User: The target is the ribonuclease H1 N-terminal domain-containing protein from leotiomyceta.

Target sequence: MVSERRRNNLEYYAVVTGRLDEPAIFSSWGDAHPRVTGCKAEFKGFVSIQEARDYMERKGFAGWKEIIKDTALETTPARNSMAYYAVAHGANPGIRDFWYGPEGASQAVHEISGACHKHFRTKEQAEAFIEDWKETYAEVWRRAVKEALDNGLRPLGMKLDTKEILRGANQDPAINGISQRFDSVMSFT

Starting nanobody, numbered sequentially along the chain: EVQLVESGGGLVQAGGSLRLSCAASGFTISRLLMDWYRQAPGKQRVVVASIFPNGTTRYSNSVKGRFTISRDNAKNTVYLQMNSLKPEDTAVYYCAAKGTWIFLDSNQYWGQGTQVTVSS

Predicted starting complex, target first:
């Protein structure tokens, strides 16, 4: 989410296309990230729900799914208060209260393709974010395996590369997603 | 062999209707995002309609209310019903398949296009 963090207070993620069966607005970056990272995706982050809804209307939709969680709202830390830096996916996942330094959140995501991180006002919000990411990452894999089986593949002919599902060029919330790593997620022999 | 083949284009008078078809072979479209694009002479290719795996549709403002995208999974075919056609709808129309999940062939597939010409 390098580009998505350009606005520190993004709270809504409008996903037109990605790893989902219908367009949706998410309040949780953890719910959105595995659906838009390492695949062809069209999405953008917004400060307000109305901006996200306007975006969906401009994309030509009359309706979409909204998945809004209280734990993913009002996440921007107050000025001069402690921030909780959550790394859901990176070199050293977890929550910490500092960005810089050898064990800081910056090092955990530095040069990690498909890293997932955000900072929060409260520890509970940071914990919920990581849980959202884990649940969504698991669901993406469940759906990918089911889709492969539905298309006639079987475990003897599969080689799953879990590290590749999120790999791709940097995502920019203002620009469509990345597609080049799509076919390397499951190796077939 | 993976192919998308458009058909149903032609010459039609303003106010008329056409139904475009996009038949897929070599892969199943039921779980894919399917798009219709058009490219008018000298202009960029733009999306005019999409249908999602769950059946959700979208339309550009220029065609909303006049065009309807639909999918027949049994025939592995996507349709574009075009009503109340206008001269500005004149373009080559392309069908495209885009994966929404990680397995399906990551290549975007395009048809070769079908010409629609609307005379005034």
């Amino acid at each position: 989410m390098v580009s998505e963090r350009r606005r520190n207070n993004l709270e809504y993620y409008a996903v037109v296309t990605g790893r989902l069966d219908e367009p949706a607005i998410f309040s949780s970056w953890g719910d959105a990230h595995p659906r838009v990272t390492g695949c062809k995706a069209e999405f953008k982050g917004f400060v307000s729900i109305q901006e996200a809804r306007d975006y969906m209307e401009r994309k030509g939709f009359a309706g979409w799914k909204e998945i809004i969680k209280d734990t993913a709202l009002e996440t921007t830390p107050a000025r001069n208060s402690m921030a909780y830096y959550a790394v859901a996916h990176g070199a050293n996942p977890g929550i910490r209260d500092f960005w810089y330094g050898p064990e800081g959140a910056s090092q955990a995501v530095h040069e990690i393709s498909g890293a997932c991180h955000k900072h929060f006002r409260t520890k509970e919000q940071a914990e919920a974010f990581i849980e959202d990411w884990k649940e969504t990452y698991a669901e993406v894999w469940r759906r990918a395996v089911k889709e492969a089986l539905d298309n006639g593949l079987r475990p003897l002919g599969m080689k799953l590369d879990t590290k590749e599902i999120l790999r791709g060029a940097n995502q920019d919330p203002a620009i469509n997603g990345i597609s080049q790593r799509f076919d390397s997620v499951m190796s077939f022999t | 062999e993976v192919q998308l083949v458009e058909s149903g284009g032609g010459l039609v008078q303003a106010g008329g209707s056409l139904r475009l078809s996009c038949a897929a072979s070599g892969f199943t479209i039921s779980r894919l995002l399917m798009d219709w694009y058009r490219q008018a002479p000298g202009k960029q290719r733009v999306v005019v309609a999409s249908i999602f795996p769950n059946g959700t549709t979208r339309y550009s403002n220029s065609v909303k209310g006049r065009f309807t995208i639909s999918r027949d999974n049994a025939k592995n075919t996507v349709y574009l019903q075009m009503n109340s056609l206008k001269p500005e709808d004149t373009a080559v129309y392309y069908c495209a398949a885009k994966g929404t999940w990680i397995f399906l062939d990551s290549n975007q597939y395009w048809g070769q296009g079908t010409q629609v010409t609307v005379s005034s």

All structures and changes in binding discussed here are predicted, not measured.

In your opinion, does R58M push the binder's affinity up or down?

Advisor: Far down, by prediction. Arg58, in the binder's CDR2, forms a salt bridge with the target's Glu42 and rests against its Gly60 and Phe61. With methionine, no reliable complex emerges. The side chain is still long but uncharged, which suggests the charge matters.

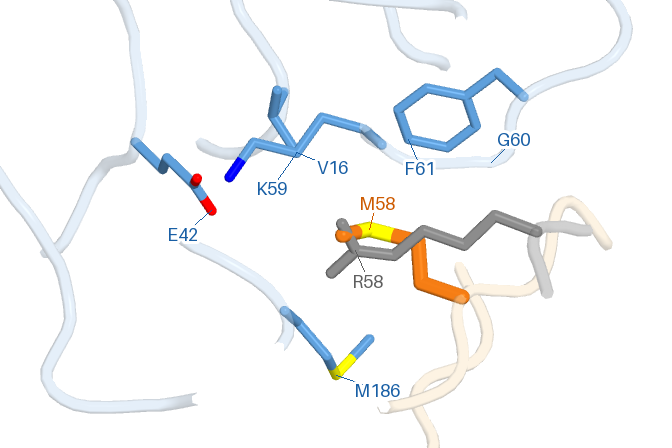
R58M near target Glu42, Gly60 and Phe61, with the old side chain gray, the new one orange and target residues blue. Only one of the repeated predictions is pictured each time, with dashes for its possible hydrogen bonds; the discussion ignores those that don't recur across predictions.

User: True or false: L33R would cost the binder some of its binding.

Advisor: True, the predicted loss is large. Leu33 in the binder's CDR1 lies against target Thr17, and the arginine variant has no convincing placement. A long, charged side chain probably suits this small contact poorly.

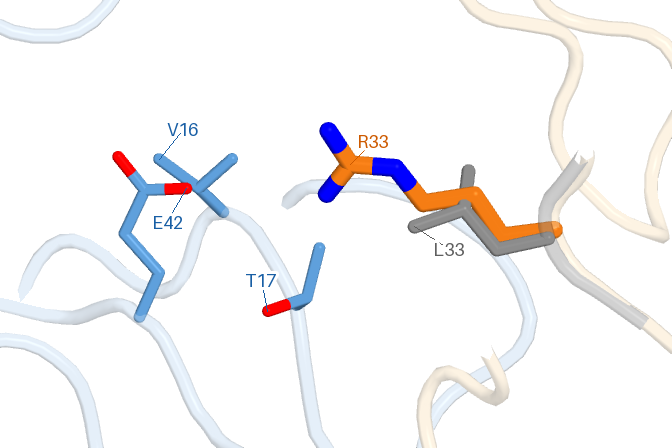
L33R overlaid on the earlier design's pose, beside target Val16, Thr17 and Glu42.

User: Is Y59S likely to strengthen binding?

Advisor: No, it is predicted to be about neutral, so tyrosine stays. Binder Tyr59, in CDR2, makes a backbone-to-backbone hydrogen bond with target Gly60. Serine only grazes the target's Lys59 and Gly60, yet does about as well, so the ring seems dispensable.

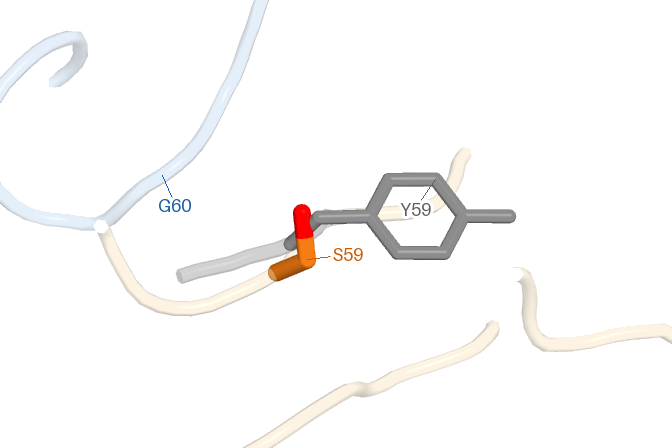
Y59S beside target Gly60.

User: Rate Y59H: helps, hurts, or neutral?

Advisor: Neutral, as modelled. Histidine keeps just a faint contact with target Gly60 in place of the backbone hydrogen bond, apparently at little cost. The starting nanobody remains the best design so far.

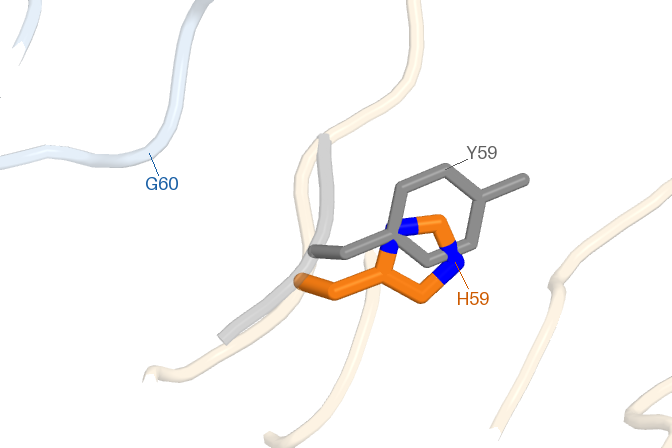
Y59H beside target Gly60.

User: Would G99N tighten or loosen the grip on the target?

Advisor: Tighten it, the prediction says, and the change is carried forward. Gly99 in the binder's CDR3 has no stable target contact, while asparagine brushes target Glu147 and Asn151. Elsewhere, binder Arg31 gains a salt bridge to target Glu147, and binder Thr100 settles against target Gly18, hydrogen bonding to its backbone. Binder Ile102 leaves target Ala144. The benefit may come largely from repositioned loops.

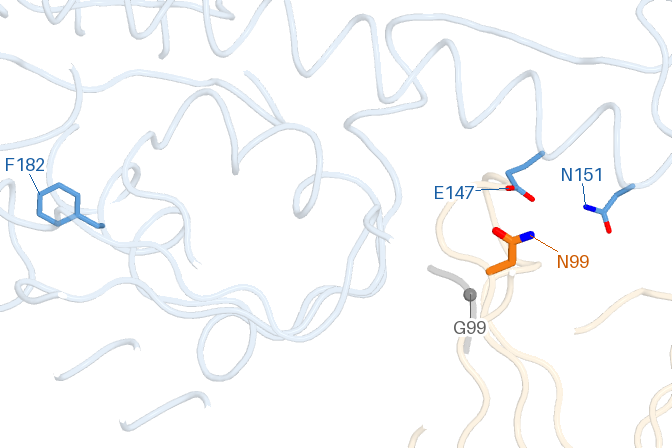
G99N with target Glu147, Asn151 and Phe182.

User: Does Y59W disrupt the binder's association with the target?

Advisor: Yes, predicted association is weaker than with G99N alone. The backbone bond to target Gly60 goes, tryptophan finds no lasting contact, and binder Ile102 loses its contact with target Asn151. Since serine and histidine are tolerated, bulk may be the problem.

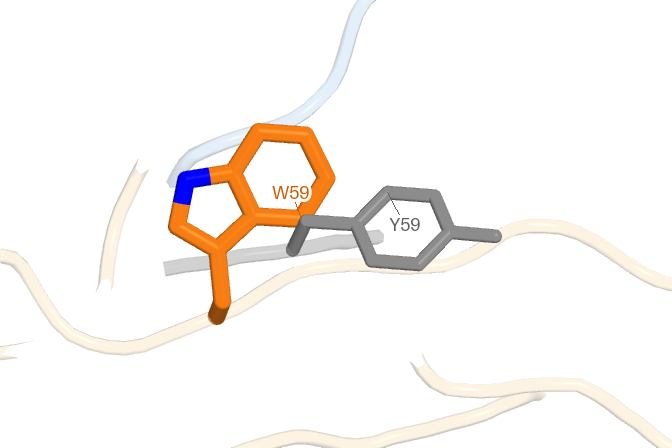
Y59W, with no target residue near enough to draw.

User: Which way do you think N54W pushes affinity?

Advisor: Sharply down, as computed. Asn54 in the binder's CDR2 sits against target Glu22 and hydrogen bonds to it. With tryptophan, the binder cannot be placed with confidence. A compact amide probably fits this acidic loop much better than a large ring.

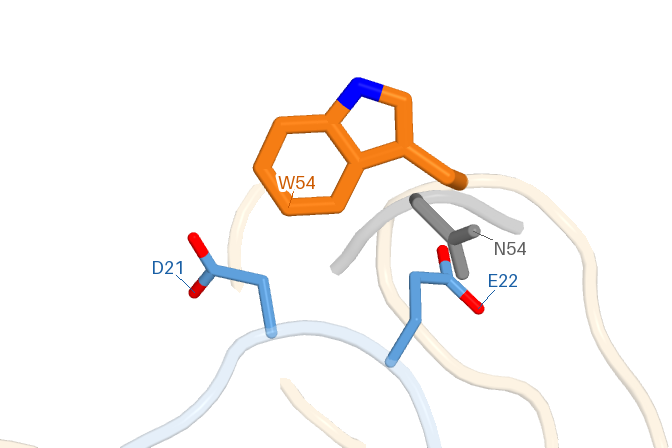
N54W next to target Asp21 and Glu22.

User: True or false: L33H would cost some binding.

Advisor: True, binding is predicted to fall. Histidine scarcely reaches target Thr17, where leucine rests, and binder Thr56 loses contact with target Phe61. Together with the arginine result, this suggests a preference for a nonpolar side chain.

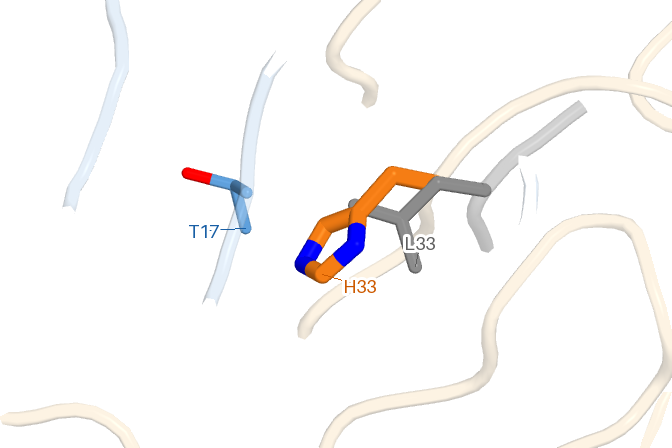
L33H beside target Thr17.

User: Is T100W likely to strengthen binding?

Advisor: No, it is expected to weaken it. Binder Thr100, in CDR3, lies against the target's Gly18 and Arg19, hydrogen bonding to the backbone of the first and, through its own backbone, to the second. Tryptophan also reaches target Thr17, Cys39, Lys40 and Ala41, but loses those bonds. The wider contact may not repay the cost of fitting such a large ring.

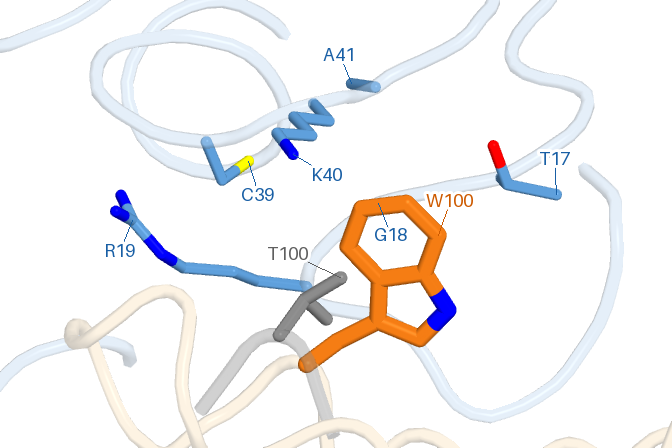
T100W among target Thr17 to Arg19 and Cys39 to Ala41.

User: How would you rate L104D: helps, hurts, or neutral?

Advisor: It helps predicted binding, and joins G99N in the best design so far. Neither leucine nor aspartate at this CDR3 position touches the target consistently, and binder Ile102 loses contact with target Asn151. The contacts do not explain the gain.

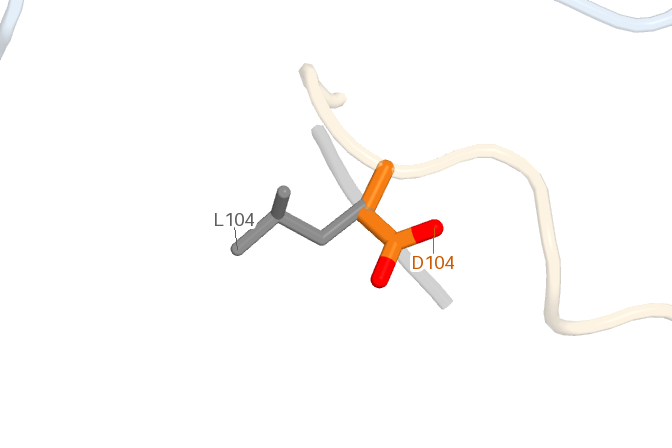
L104D, with no target residue close enough to show.

User: Would R58K tighten or loosen the grip?

Advisor: Loosen it, in the prediction. Lysine keeps the salt bridge to target Glu42 and the contacts with its Gly60 and Phe61, adding its Val16 and Lys59. Binder Trp101 also gains contact with target Asp21. None of this accounts for the loss, but positive charge alone seems insufficient. Arginine's flat guanidinium group may fit better.

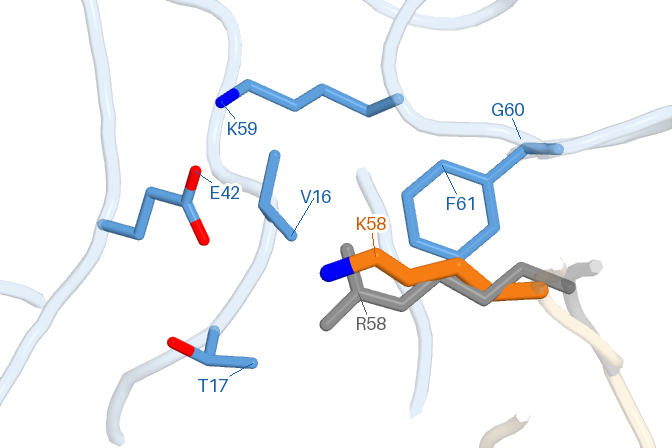
R58K with target Val16, Glu42, Lys59, Gly60 and Phe61.

User: Does R58Y disrupt association with the target?

Advisor: Yes, severely, as modelled. No dependable bound arrangement is found. Tyrosine might in principle lie against target Phe61, but it cannot replace arginine's salt bridge to target Glu42, and its rigid ring may fit poorly.

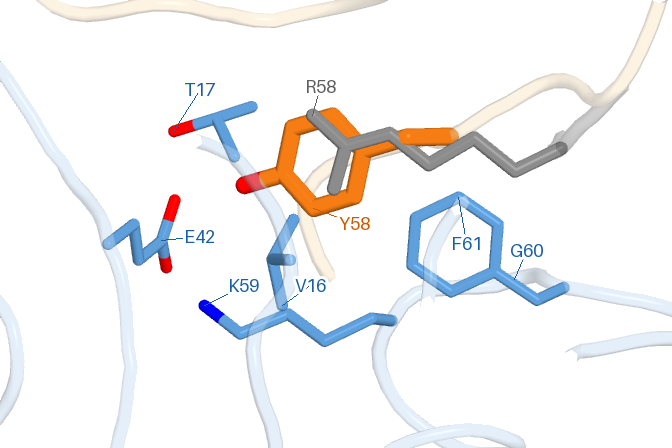
R58Y near target Glu42, Gly60 and Phe61.

User: What is your view on F52R: affinity up or down?

Advisor: Down, by a wide predicted margin. Phe52 in the binder's CDR2 nestles among the target's Val16, Thr17, Asp21, Glu22, Pro23 and Phe61. Arginine yields no trustworthy complex. Despite the acidic neighbors, this site appears to want a hydrophobic ring more than a positive charge.

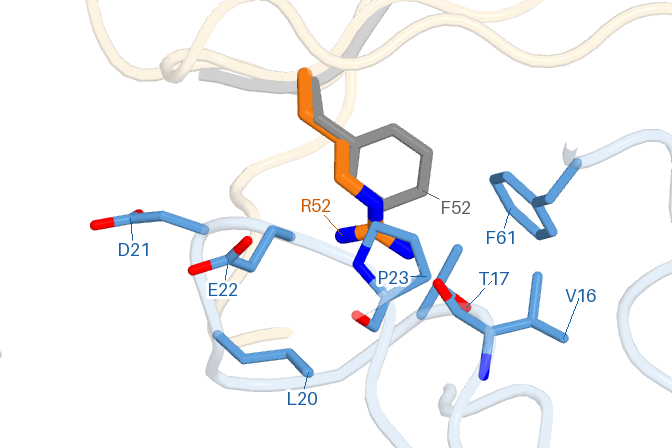
F52R overlaid on the earlier design's pose, among target Val16, Thr17, Asp21, Glu22, Pro23 and Phe61.

User: True or false: W101Q would cost the binder some of its hold.

Advisor: True, and the computed loss is large. Trp101 in the binder's CDR3 spans the target's loop residues Arg19 and Leu20 and its helical Val140, Arg143 and Glu147, while hydrogen bonding to its Asp21. The glutamine variant has no reliable placement. Glutamine can donate a hydrogen bond, but probably lacks the surface to bridge loop and helix.

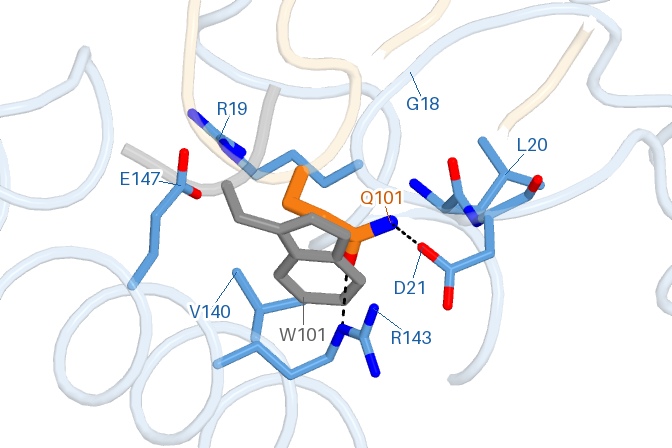
W101Q with target Arg19, Leu20, Asp21, Val140, Arg143 and Glu147.

User: Is T100L likely to strengthen binding?

Advisor: Yes, that is the prediction, and the change is kept alongside G99N and L104D. Before it, binder Thr100 holds only its hydrogen bond to the backbone of target Gly18. Leucine gives that up and lightly touches target Thr17, Gly18, Arg19 and Leu20. The bond therefore seems dispensable, and a medium nonpolar side chain may fit where tryptophan is too large, though such faint contacts leave the reason uncertain.

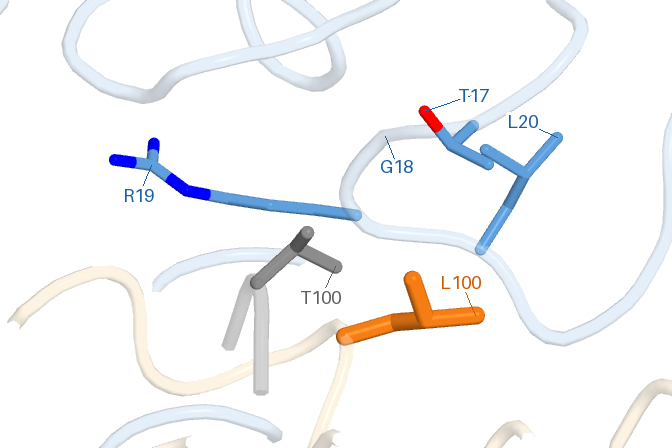
T100L beside target Thr17, Gly18, Arg19 and Leu20.

User: Rate R58E: helps, hurts, or neutral?

Advisor: It hurts predicted binding badly. In the best design so far, Arg58 still leans on target Gly60 and Phe61, although its salt bridge is no longer evident. With glutamate, no credible complex emerges, plausibly because it brings a negative charge close to target Glu42.

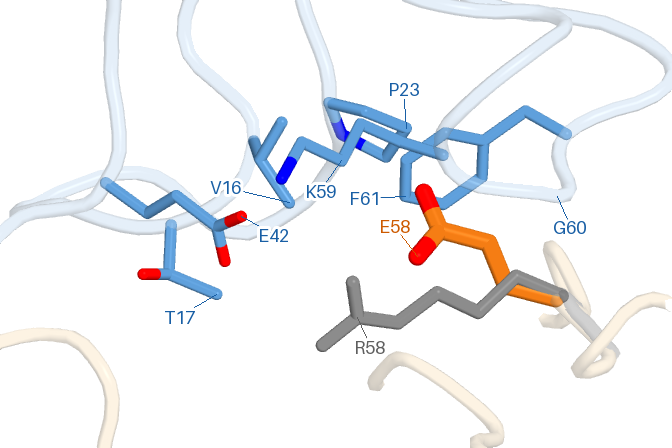
R58E overlaid on the earlier design's pose, near target Glu42, Gly60 and Phe61.

User: Which design is best overall, and what does this target want from a binder?

Advisor: The best carries G99N, T100L and L104D. It is predicted to bind far better than the start, with a confidently modelled interface.

Its sequence is: EVQLVESGGGLVQAGGSLRLSCAASGFTISRLLMDWYRQAPGKQRVVVASIFPNGTTRYSNSVKGRFTISRDNAKNTVYLQMNSLKPEDTAVYYCAAKNLWIFDDSNQYWGQGTQVTVSS

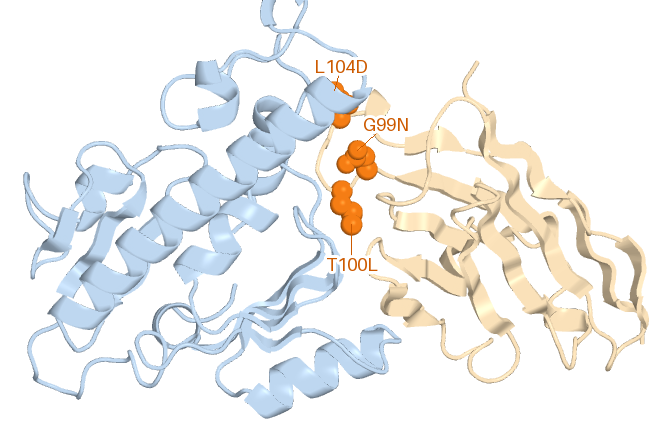
The whole final complex, with the target pale blue, the binder pale orange and the side chains changed by G99N, T100L and L104D as orange spheres.

The predictions favor aromatic anchors on the binder: Phe52 in the patch around target Val16, Pro23 and Phe61, and Trp101 between the target's Arg19 loop and Arg143 helix. They also favor a compact polar Asn54, bonding to target Asp21 and Glu22, and arginine at binder position 58, against target Gly60 and Phe61, where even lysine falls short.

Around that core, binder Asn99 hydrogen bonds to target Glu147 in the final design, and binder Arg31 forms salt bridges with target Glu147 and Asp150. Leucine is preferred at binder positions 33 and 100, and aspartate at 104, although none has a steady target contact in the final complex. Binder position 59 tolerates serine or histidine.

The predictions argue against tryptophan at binder positions 54, 59 and 100, arginine or histidine at 33, replacing Arg58, and trading either aromatic anchor for a polar side chain. Touching more of this target does not by itself improve predicted binding.